Side-chain edits to a nanobody against a BON domain-containing protein

The target, a BON domain-containing protein or one domain of it: MRYEIRVDGHMSETLAKAFPELDHVVMSGQTVLYGSVIDEAQLFGLLARCQSLGLHVLEMRQVPE

The starting nanobody: DVQLVESGGGLVQAGGSLRLSCAASGFTFSDYWMYWGRQAPGKGREWVSGIDHSGSFTAYASSVKGRFTISRDNAKNTLYLQMNNLKPEDTALYYCARLTDSDQGSFSDSSFHWGQGTQVTVSS

The site spans a helical face of the target, including Phe44, Leu47, Ala48, Arg49 and Gln51, and a neighbouring loop and strand running through Val57 to Met60. All three nanobody CDR loops take part, while framework residues Trp47 and Ser62 meet target Phe44 and Glu40, respectively. Numbering is sequential along each chain and follows no antibody scheme.

All structures and outcomes here are predictions, with no experimental measurements behind them. Each round edits the template, meaning the best design so far.

1. What does G105F do at a CDR3 glycine that has no steady contact with the target? It is predicted to improve binding and becomes the template. Phe105 rests against target Arg49 and Leu53, probably adding nonpolar contact where glycine has no side chain to offer.

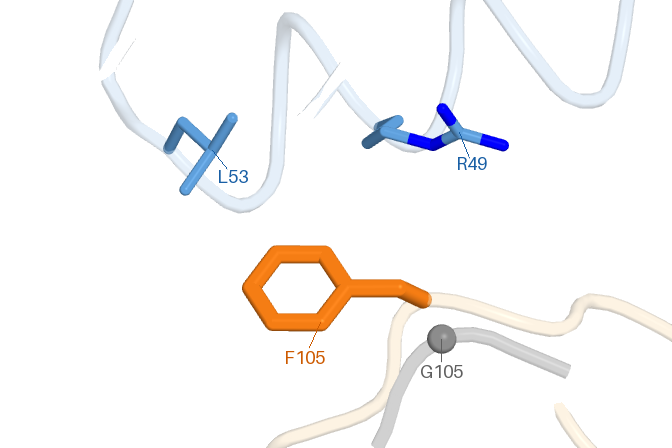
G105F beside target Arg49 and Leu53, with the old residue gray, the new side chain orange and target residues blue. Each close-up shows one of several predicted models, with close polar atoms joined by dashes; some don't hold up in repeat predictions, and the text doesn't count them.

2. How does F57S+A59L fare, given that CDR2 Phe57 covers target Leu47, Val57, Glu59 and Met60, while binder Ala59 grazes target Phe44, Leu47 and Met60? The pair is far inferior by the score. No reliable complex emerges. Losing the broad ring is a plausible cause, though crowding by leucine could also contribute.

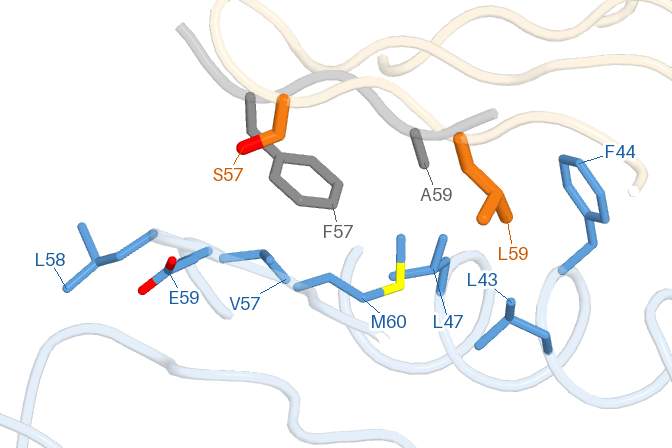
F57S+A59L near target Phe44, Leu47, Val57, Glu59 and Met60.

3. What follows from L99F, at a CDR3 leucine lying against target Gln51? It is predicted to impair binding severely, so Leu99 stays. The nanobody cannot be placed with confidence, perhaps because a rigid ring does not fit the space that leucine occupies.

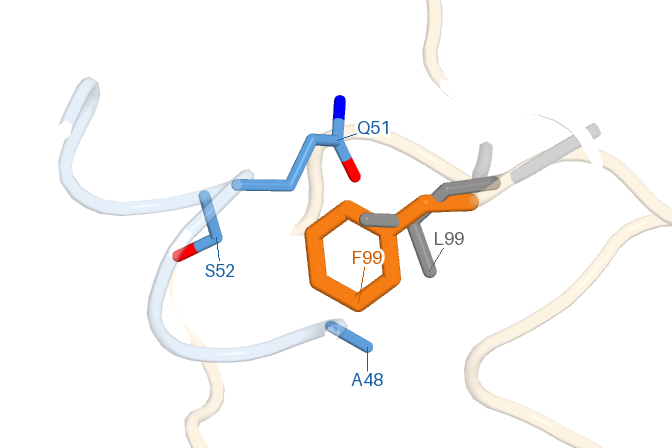
L99F near target Ala48, Gln51 and Ser52.

4. What happens with Y35I, where CDR1 Tyr35 touches target Phe44 and hydrogen-bonds to target Gln51? The variant is far inferior by the score and has no dependable binding position. Isoleucine lacks both the ring and the hydroxyl, so it probably cannot reproduce either interaction.

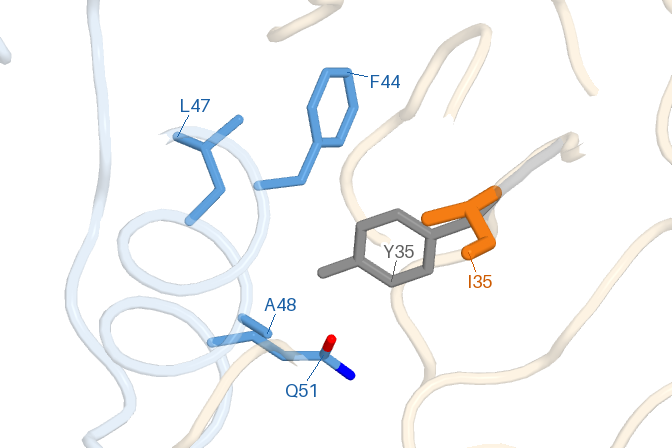
Y35I laid onto the template's pose, with target Phe44, Leu47, Ala48 and Gln51.

5. How do two aromatic swaps, F57W+F105Y, compare with the template, whose Phe57 covers the target patch around Val57 and whose Phe105 meets target Arg49 and Leu53? Together they are predicted to impair binding greatly. No convincing arrangement results, and this round alone cannot separate the bulkier ring from the added hydroxyl.

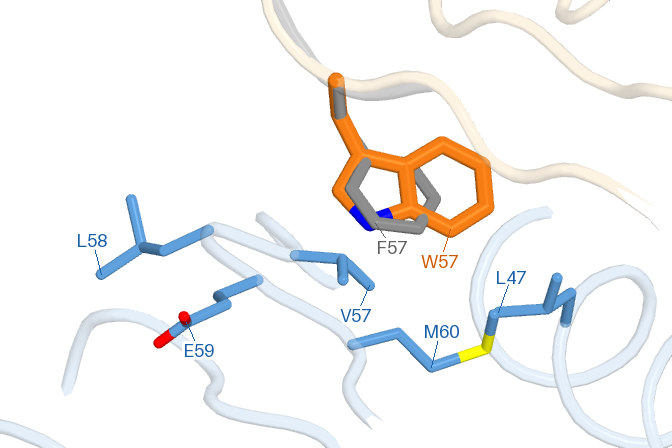
F57W laid onto the template's pose, with target Leu47, Val57, Glu59 and Met60.

6. What comes of W33L+F107Y, when CDR1 Trp33 lies against target Leu47, Gln51 and Val57, and CDR3 Phe107 against target Gly45, Ala48 and Arg49? By the score, the result is far inferior. Its placement is uncertain. Leucine may cover too little surface, or the new hydroxyl may sit poorly against the helix.

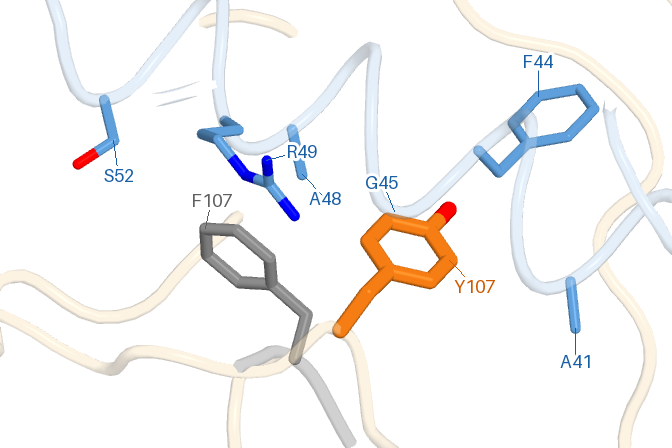
F107Y laid onto the template's pose, with target Gly45, Ala48 and Arg49.

7. What is the effect of S106Y, at a CDR3 serine with no lasting target contact? It is superior by the score and is carried forward. Tyr106 only brushes target Glu21 and Arg49, but the backbone of binder Phe105 gains a hydrogen bond to that arginine. The benefit may therefore come partly from how the loop sits.

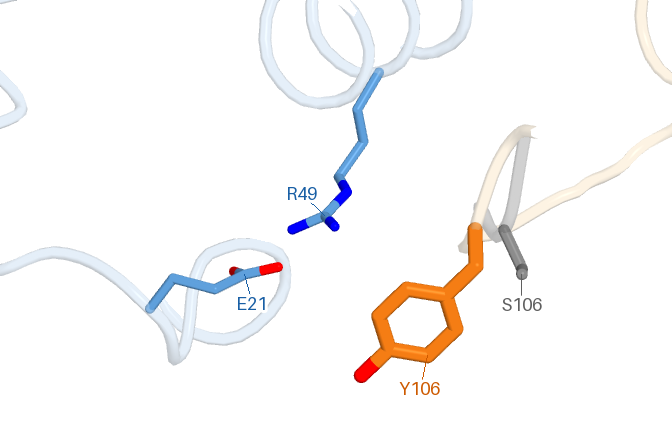
S106Y near target Glu21 and Arg49.

8. What if Y35F+Y106F removes the hydroxyls from Tyr35, which meets target Phe44 and Gln51, and Tyr106, which skims target Glu21 and Arg49? This is predicted to impair binding sharply, and both tyrosines stay. Phe35 still touches target Phe44 but loses the hydrogen bond to Gln51, while Phe106 makes no steady contact. The missing bond is a likely cause, consistent with round 4, although the paired edits leave this unproven.

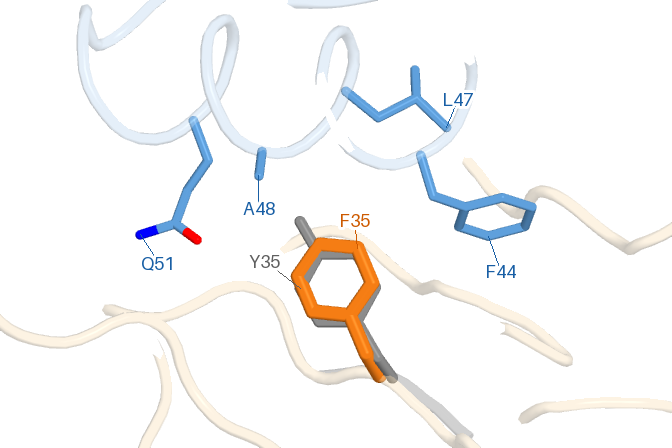
Y35F near target Phe44, Leu47, Ala48 and Gln51.

9. Where does D52Q+S54D lead, changing two CDR2 residues that make no consistent target contact? The pair is predicted to improve binding and joins the template. Gln52 lies against target Val57 and hydrogen-bonds to its backbone. Asp54 lightly touches target His56, which also gains a hydrogen bond from binder Ser56. Glutamine's longer reach may help, but neither edit can be credited alone.

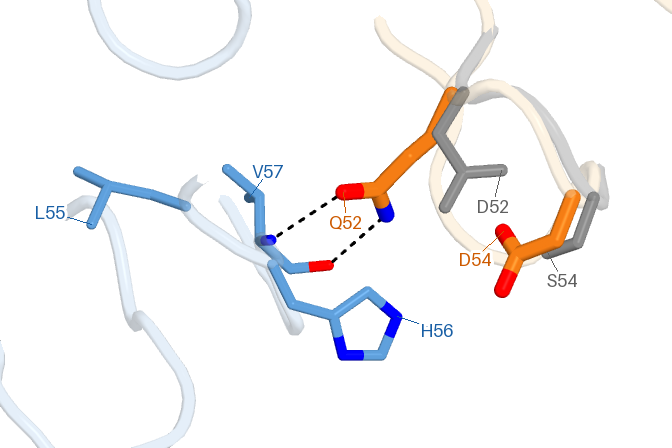
D52Q+S54D beside target Leu55, His56 and Val57.

10. How does W33Q+Y35T perform, replacing CDR1 rings that between them contact target Phe44, Leu47, Gln51 and Val57? It is far inferior by the score, with no trustworthy model of the complex. These smaller polar side chains can form hydrogen bonds, but probably cannot replace the rings' packing surface.

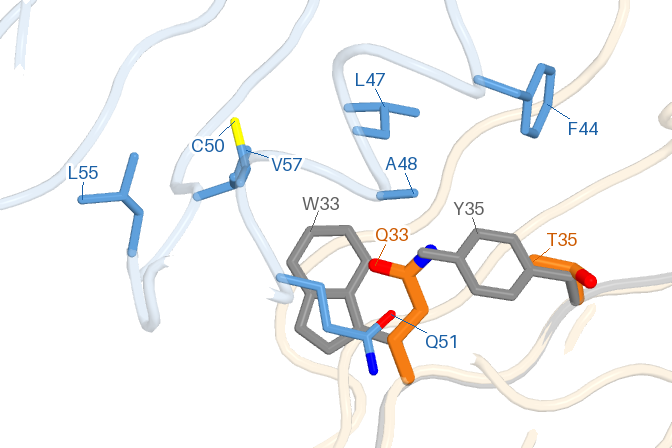
W33Q+Y35T laid onto the template's pose, with target Phe44, Leu47, Gln51 and Val57.

11. What does F105Y do alone, now that Phe105 touches target Ala18 and Arg49 and bonds to the latter through its backbone? Predicted binding is about unchanged, and the template keeps phenylalanine. Tyr105 makes the same contacts, suggesting that the ring matters and the hydroxyl adds little.

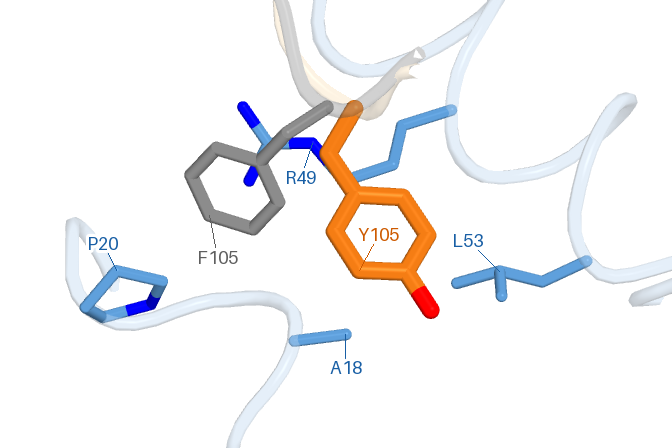
F105Y near target Ala18, Pro20, Arg49 and Leu53.

12. What results from G50R, at a CDR2 glycine in faint contact with target Phe44? The edit is predicted to impair binding heavily. No reliable docked arrangement remains, plausibly because a long, charged side chain is pushed toward a hydrophobic patch.

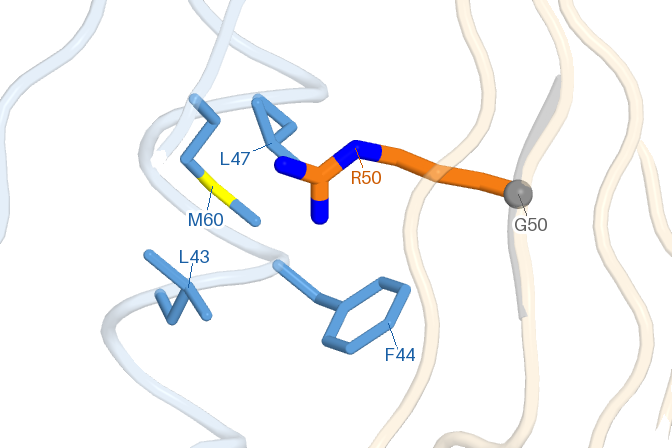
G50R laid onto the template's pose, with target Leu43, Phe44, Leu47 and Met60.

13. How does F57W fare by itself, at the ring covering target Leu47, Val57, Glu59 and Met60? It is far inferior by the score. Trp57 keeps those partners, but binder Gln52 loses its packing against target Val57, and binder Ser56 its bond to target His56. The larger ring may displace its CDR2 neighbours, and this edit could also account for round 5.

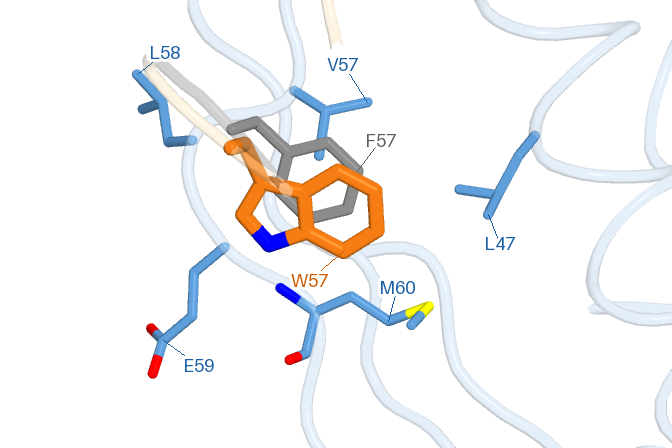
F57W against target Leu47, Val57, Glu59 and Met60.

14. What about G50L+F112W, where Gly50 just reaches target Phe44 and CDR3 Phe112 just reaches target Ala48? The variant is superior by the score and becomes the template. Leu50 nestles against target Phe44 and Leu47, and Trp112 against Ala48, although binder Tyr35 and Ala59 lose packing with target Phe44. Fuller nonpolar contact along the helix probably outweighs those losses, but each edit's share is unknown.

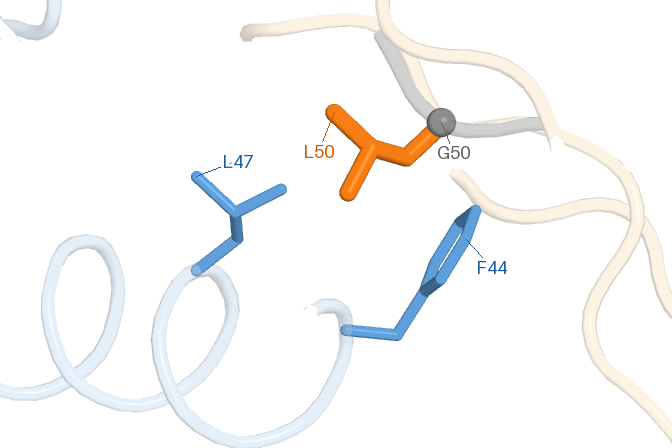
G50L beside target Phe44 and Leu47.

15. What does S102L do at a CDR3 serine whose backbone hydrogen-bonds to target Ser52? The variant is about level by the score, so Ser102 stays. Leu102 has no steady target contact, and binder Phe105 loses touch with target Ala18. The contacts do not explain why these losses cost so little.

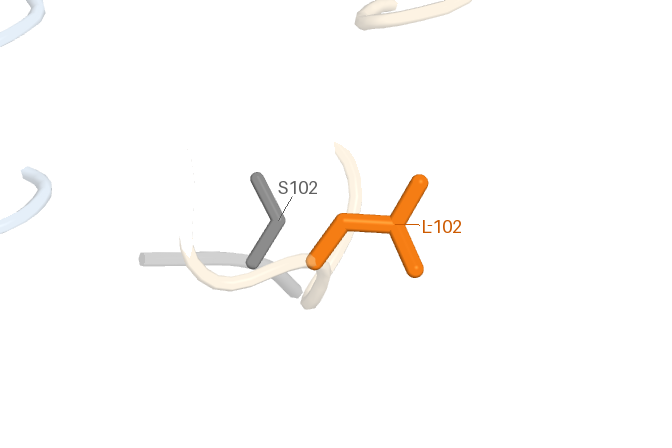
S102L, with no target residue close enough to be drawn.

16. What is the outcome of W33L+F57R, replacing two rings that share target Leu47 and Val57 as partners? The pair is predicted to impair binding greatly, and the template stands. The complex cannot be modelled confidently. Less aromatic cover and a new charge beside hydrophobic residues are both possible reasons.

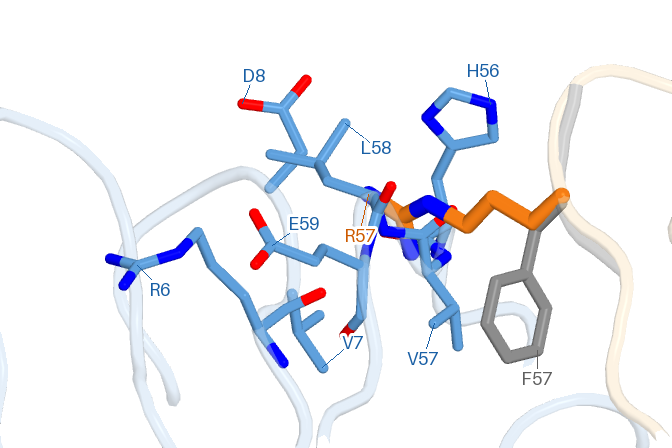
F57R laid onto the template's pose, with target Arg6, Asp8, His56, Val57 and Glu59.

The best design overall comes from round 14 and carries G50L+D52Q+S54D+G105F+S106Y+F112W. It is far superior to the start by the score, and its interface is predicted with confidence.

Its sequence: DVQLVESGGGLVQAGGSLRLSCAASGFTFSDYWMYWGRQAPGKGREWVSLIQHDGSFTAYASSVKGRFTISRDNAKNTLYLQMNNLKPEDTALYYCARLTDSDQFYFSDSSWHWGQGTQVTVSS

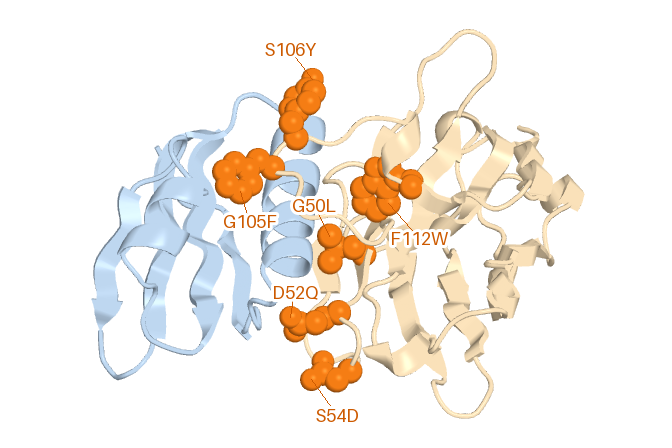
The final complex, with the target pale blue, the binder pale orange and side chains that differ from the start as orange spheres.

What does this target want from a binder? The predictions favor a closely fitted hydrophobic core. Binder Trp47 and Leu50 cover target Phe44, while binder Trp33 and Phe57 cover target Leu47 and Val57. Target Gln51 takes packing from binder Leu99 and a hydrogen bond from binder Tyr35, and the binder's aromatic Phe107 and Trp112 meet target Ala48.

Around that core, they favor polar CDR2 side chains, with Gln52 bonding to the backbone of target Val57, and Asp54 and Ser56 to target His56. Near target Arg49, they favor either phenylalanine or tyrosine at binder position 105 and tyrosine at 106, while position 102 tolerates serine or leucine.

The predictions disfavor arginine at binder position 50, isoleucine at 35, tryptophan at 57 and phenylalanine at 99. On the less direct evidence of paired edits, they also argue against removing the rings at 33 and 57 or the hydroxyl at 35. Added bulk tends to be favored where contact is sparse and the chemistry matches, and disfavored where the core is already filled.